# Mutating a minibinder against bacterial dihydrofolate reductase

Target, bacterial dihydrofolate reductase: MKSIVVAYDMERTIGRDNDIPWAGKIPADMRHFKELTEGTSVIMGRNTWDSIPEAYRPLPRRQNIVVSLTQQAFKGALAAQSLEEAFSLAEHEIMVIGGAQIYAQALPLVDRVYATEINTHTEGGDTFFPELPSAEWYVDEAEMHLPEGKNLLPYNFFTYLRHDPLES

Starting minibinder: NKEEIKKKLVKIAKIILEILKELAKIVLEYLKENGDDEKDIELAEKQMEMYLEKIEKAVEEGEINAFLMYVKKFLSYVKFLILRQ

Co-folded model of the target and the binder:
Amino acid sequence: MKSIVVAYDMERTIGRDNDIPWAGKIPADMRHFKELTEGTSVIMGRNTWDSIPEAYRPLPRRQNIVVSLTQQAFKGALAAQSLEEAFSLAEHEIMVIGGAQIYAQALPLVDRVYATEINTHTEGGDTFFPELPSAEWYVDEAEMHLPEGKNLLPYNFFTYLRHDPLES
Amino acid sequence: NKEEIKKKLVKIAKIILEILKELAKIVLEYLKENGDDEKDIELAEKQMEMYLEKIEKAVEEGEINAFLMYVKKFLSYVKFLILRQ
């Protein structure tokens, strides 16, 4: 099974000026991300890899795979020149973790989206997650939240599954 | 007679939408009576309104899958608001 793991706001913003607009504001989402991805093969683009501080990459207890057309070596990670190559290198369950170009390429190829939907607006958002067409995707599970403790924004965890073609 | 069945489904969906709008009012009144934080009540109201707007759009467009998706999101949120008490 192939999955996407993503967090986005009400306009599906995932980035602003090469940063995550809600960074540090939802620690529960960081735990959620870790719980979903530990023990898996994580696939990311070059820009996402570069956004992880050097001290914290490769992401521990996960097979890190980085997609780049130009760079062939990443310390502690496998390099792939395409998403298809990255899939062939994966030794565990596949989790696509960004960025925007990688999400767009992966969305037609995955079976599941783990989405954190953050109930906020981001001024100046420049990077977005594609729309999930309701004809193709449905909500399987939902876990709803209000801000509490160190979580400063409202957020909800959704699991989207692709409709079974045999059900139609 | 798929066109006739679709018209009946849209009529039922409009009734469901009006019931969900009334449910939202009742939920907000419940949160206020239980002394919930005003900021939380405002956030809950905004979230429910957003789901109701999506449901209304789906009804207007006859989009059954979108209707079902947002009804599920709305009801999940109502359940959360009530049970977190």

All structures and binding effects here were computed, and none has been tested experimentally.

## A66N, K73F and F80L

The binder's A66 grazed target S134, and its F80 lay against M144, H145 and L146. Its K73 formed a salt bridge with target E117, hydrogen-bonded to Y160 and packed on V139 and F158.

The mutant underperformed in silico and was dropped. In a different pose, N66 had no stable partner, F73 met target A142, E143 and M144, and L80 reached only L146. Losing lysine's polar bonds plausibly hurt, though no mutation was isolated.

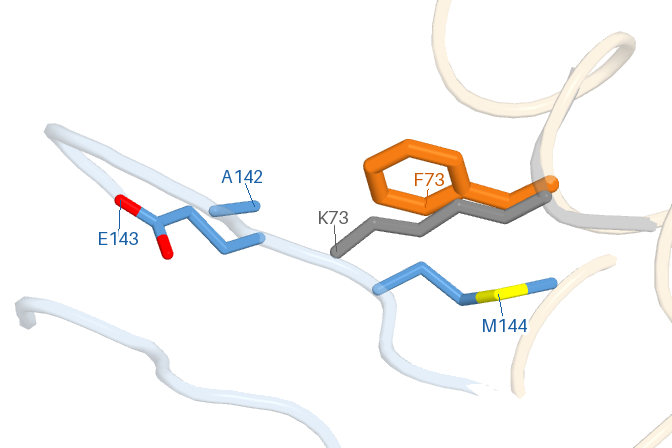
K73F near target A142, E143 and M144, with the old binder laid onto the new pose (old side chain gray, new orange, target blue). Throughout, dashed lines are the polar contacts of just the one model drawn; the text follows the consensus of the predictions, so the two can differ.

## F80Y

This mutation added a hydroxyl to the binder ring resting on target M144, H145 and L146.

The mutant was far less likely to bind, by the model, and was discarded. It had no reliable pose, so contacts could not explain the result.

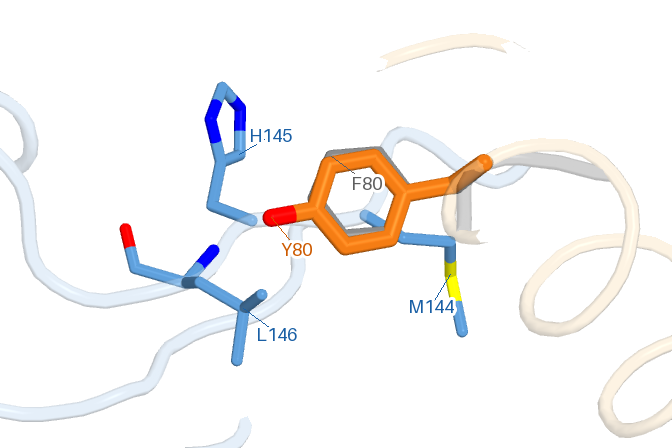
F80Y laid onto the earlier pose, beside target M144, H145 and L146.

## Y51P and R84H

Binder Y51, in helix 2, touched target M144, while R84, in helix 3, touched L146.

Predicted affinity decreased sharply, leaving the working design unchanged. The model could not place the mutant with confidence. Proline lacks the backbone NH that a helix needs, making it the likelier culprit, although R84H may have contributed.

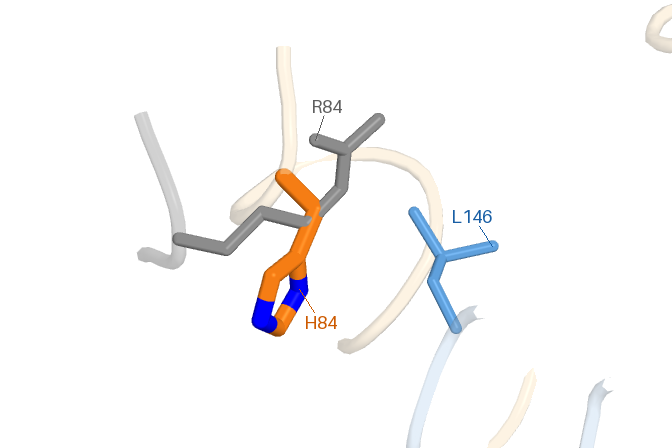
R84H beside target L146.

## N1S and M50Y

The binder's N1 made no lasting target contact, and its M50 packed against M10 in a target loop.

This better predicted binder became the working design. S1 also lacked a steady partner, while Y50 kept the M10 contact. A rigid ring may cover that methionine better than a flexible chain, but the mutations were not tried separately.

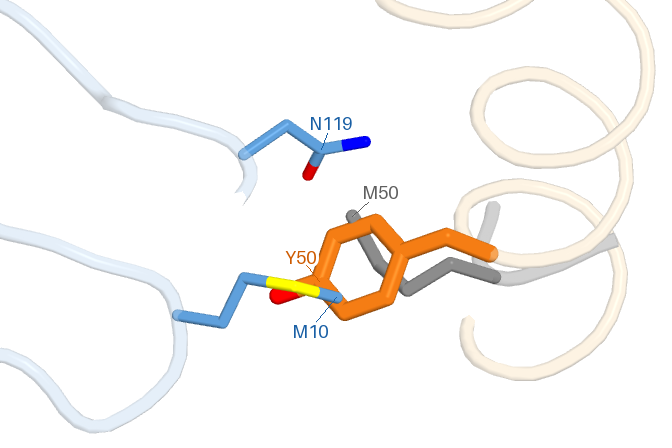
M50Y near target M10 and N119.

## Q47Y and F80W

Binder Q47 hydrogen-bonded to target N119 and N156, and F80 covered M144, H145 and L146.

The pair was predicted to be strongly deleterious and was rejected. No dependable pose emerged. Either enlarged side chain might have crowded the interface, and tyrosine may have been unable to replace glutamine's bonds.

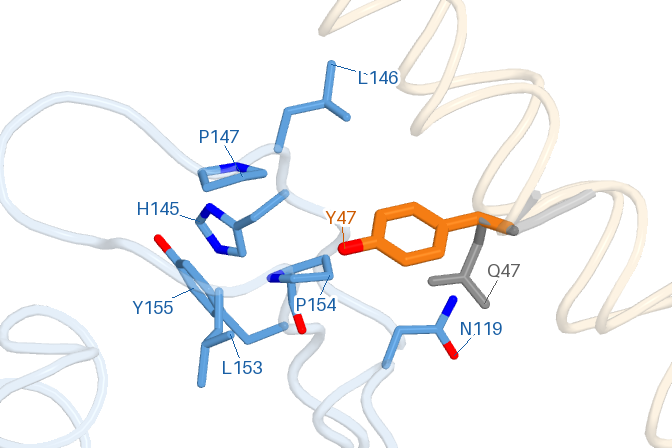
Q47Y laid onto the earlier pose, near target N119, H145, L146, P147 and P154.

## Q47E

Besides bonding to the target's N119 and N156, binder Q47 packed against N119.

The mutant outperformed the working design in silico and replaced it. E47 lost the packing but still bonded to both asparagines. Glutamate has glutamine's reach, and its charged oxygens probably accept hydrogen bonds from those amides more strongly.

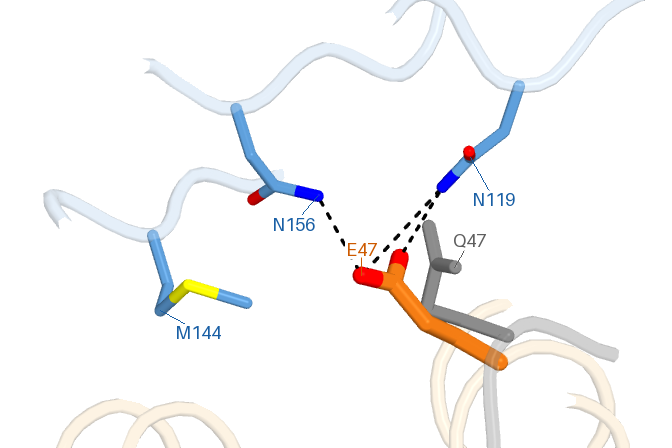
Q47E with target N119, M144 and N156.

## N65E, K73I and Y77F

Binder N65 touched target S134 and A135, and Y77 touched M144. Binder K73 engaged E117, F158 and Y160.

The result was a much poorer predicted binder, which was set aside. The pose shifted: E65 lost steady contact, I73 retained only F158, and F77 stayed on M144. Binder A66 and M69 also lost their hold on S134, and M69 left Y160. Removing the lysine was again a suspect, since isoleucine can form neither of its polar bonds.

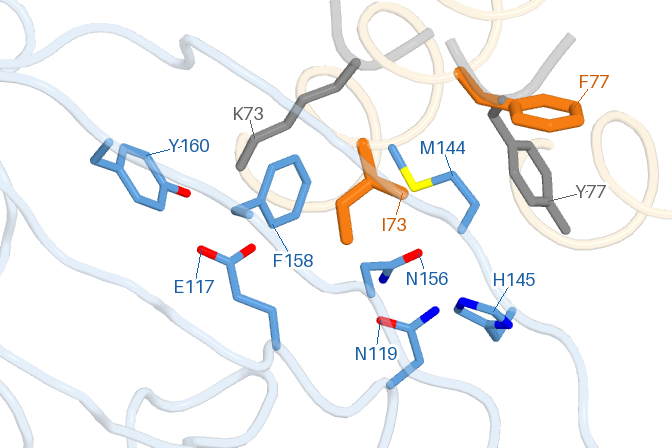
K73I and Y77F near target E117, M144, F158 and Y160.

## L43W, A66V and L81F

The binder's L43 rested on target L146 and P147, its A66 made a backbone hydrogen bond to S134, and its L81 brushed L146.

By the model, this mutant was much less likely to bind, so it was not kept. W43 added target P154 and F81 packed on L146, but V66 only skimmed S134. Elsewhere, binder E47 and Y50 gained packing while N65, F80 and R84 lost some. The extra bulk may have disturbed the fit despite the new contacts.

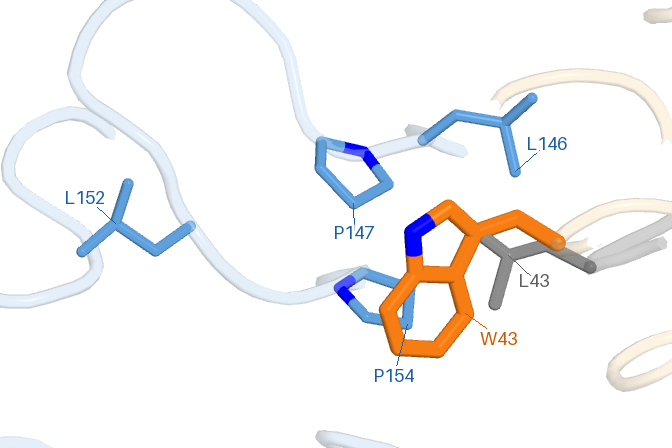
L43W near target L146, P147, L152 and P154.

## E47K

This mutation reversed the charge of the binder residue bonded to target N119 and N156.

Predicted affinity fell steeply, and E47 stayed. K47 still bonded to both asparagines, packed on N119 and even bonded to the target's H145 backbone, so the contacts did not explain the decline. Perhaps the site favors an acceptor, which glutamine and glutamate provide and lysine does not.

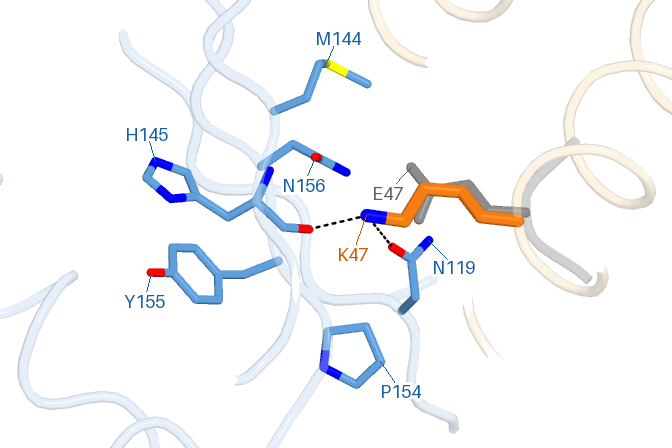
E47K among target N119, H145, P154 and N156.

## M69I

Binder M69 spanned target S134 and Y160.

The mutation was predicted to be roughly neutral and was not adopted. I69 touched only S134, while binder N65 lost A135 and A66 lost its bond to S134. These contacts therefore seemed individually dispensable.

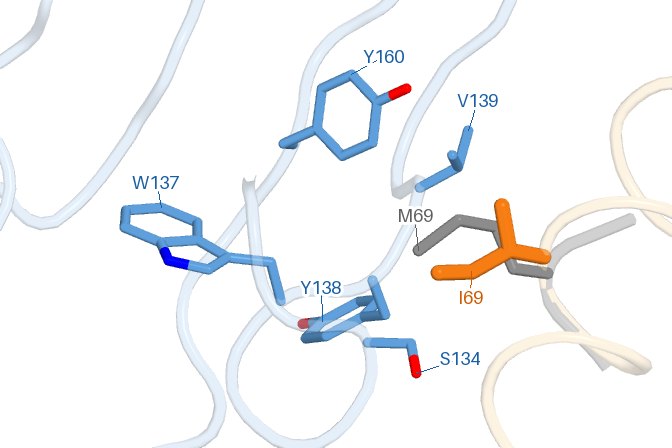
M69I near target S134, V139 and Y160.

## F80K

Lysine replaced the binder ring covering target M144, H145 and L146.

The mutant underperformed badly in silico and was abandoned. Its pose was uncertain, but a charged, flexible chain probably suits this largely nonpolar patch poorly.

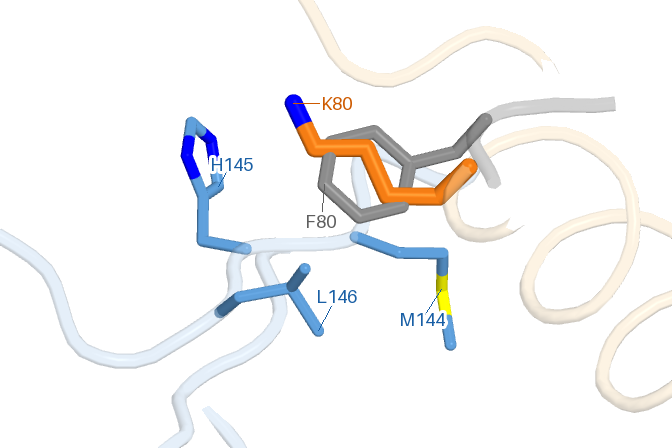
F80K beside target M144, H145 and L146.

## D40I, Y77F and F80Y

Binder D40 lay against target L146, Y77 against M144, and F80 against M144, H145 and L146.

Predicted affinity increased, and all three mutations entered the working design. I40 gave L146 a nonpolar partner, and F77 reached both M144 and L146. Y80 kept the old ring's contacts and added a hydrogen bond to the L146 backbone. Binder L43 gained P154 and M69 gained V139, while N65 lost A135 and R84 lost L146.

F80Y alone had fared very poorly in the starting design, so its effect apparently depended on context. More hydrophobic neighbors may have helped seat the tyrosine, though positions 47 and 50 had also changed since then.

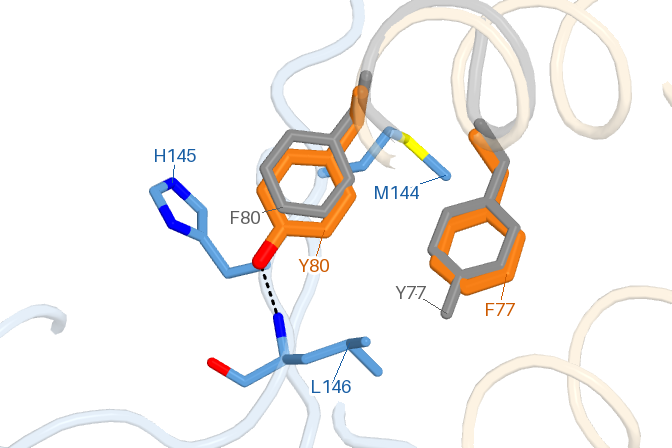
F80Y and Y77F with target M144, H145 and L146.

## E47N, Y51F and M69L

Binder E47 bonded to target N119 and N156, and Y51 bonded to N156 while packing on M144. Binder M69 touched S134, V139 and Y160.

This combination was a far poorer predicted binder and went no further. The shorter N47 only grazed N119, F51 kept just M144, and L69 lost Y160. Binder I40, L43 and Y50 also shed contacts. Leaving N156 without its hydrogen-bond partners was a plausible cause.

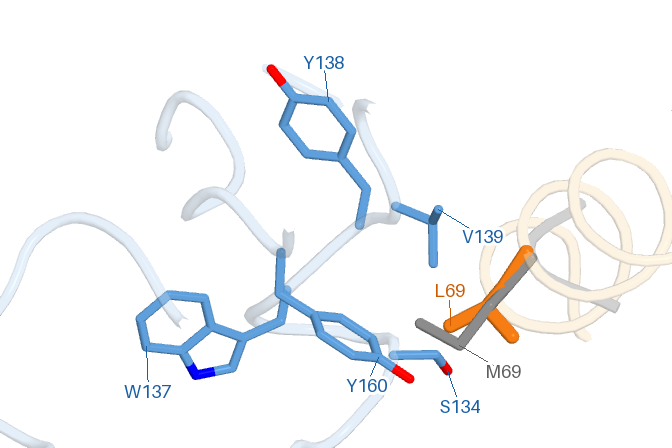
M69L near target S134, V139 and Y160.

## L81Y

Binder L81 made only glancing contact with target L146.

The mutation was predicted to be highly deleterious, so leucine remained. Y81 packed on L146 and bonded to its backbone, but binder Y80 lost those same interactions, and M69 lost V139. The new tyrosine seemed to displace a better-placed one.

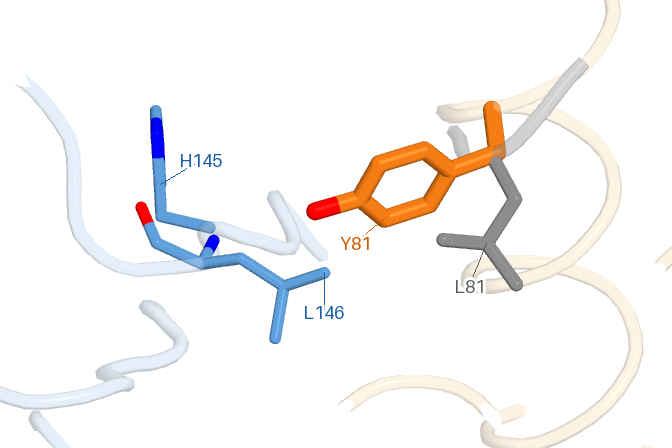
L81Y beside target H145 and L146.

## Y51F and S76W

Binder Y51 and S76 both touched target M144, and Y51 also hydrogen-bonded to N156.

The mutant was less likely to bind, by the model, and was declined. F51 kept M144 but lost the bond. W76 spread over target V139 through A142 and M144, while binder K72 lost its V139 packing and its bond to the D140 backbone. Broader packing apparently did not repay the lost hydrogen bonds.

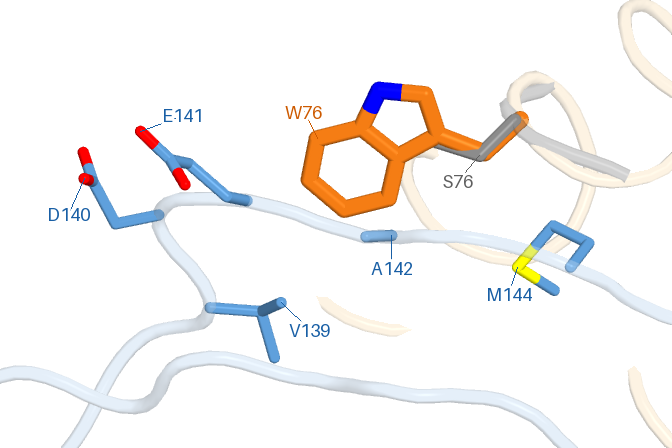
S76W along target V139, D140, E141, A142 and M144.

## What the predictions favor

The best design carried N1S, D40I, Q47E, M50Y, Y77F and F80Y. With a confidently modeled interface, it far outperformed the start in silico.

Final minibinder: SKEEIKKKLVKIAKIILEILKELAKIVLEYLKENGDDEKIIELAEKEMEYYLEKIEKAVEEGEINAFLMYVKKFLSFVKYLILRQ

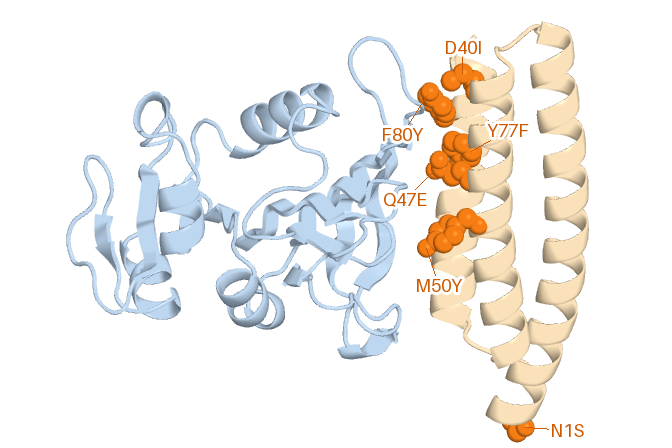
The whole final complex, with the target pale blue, the binder pale orange and side chains that differ from the start as orange spheres.

The predictions favor hydrophobic cover for target M144, L146 and P147 from binder I40, L43 and F77. Position 80 needs an aromatic ring, with tyrosine favored only in the later setting, and a ring at 50 appears to suit target M10.

Among polar contacts, the model prefers glutamate at binder position 47 for target N119 and N156. The best design also retains Y51 for N156, K73 for E117 and Y160, and K72 for the V139 and D140 backbone. Position 69 tolerates methionine or isoleucine.

The predictions argue against lysine at 47 or 80, tyrosine at 81 beside Y80 and, less certainly, proline in helix 2 or added bulk at 43, 66 and 76. New contacts were seldom worth displacing existing hydrogen bonds.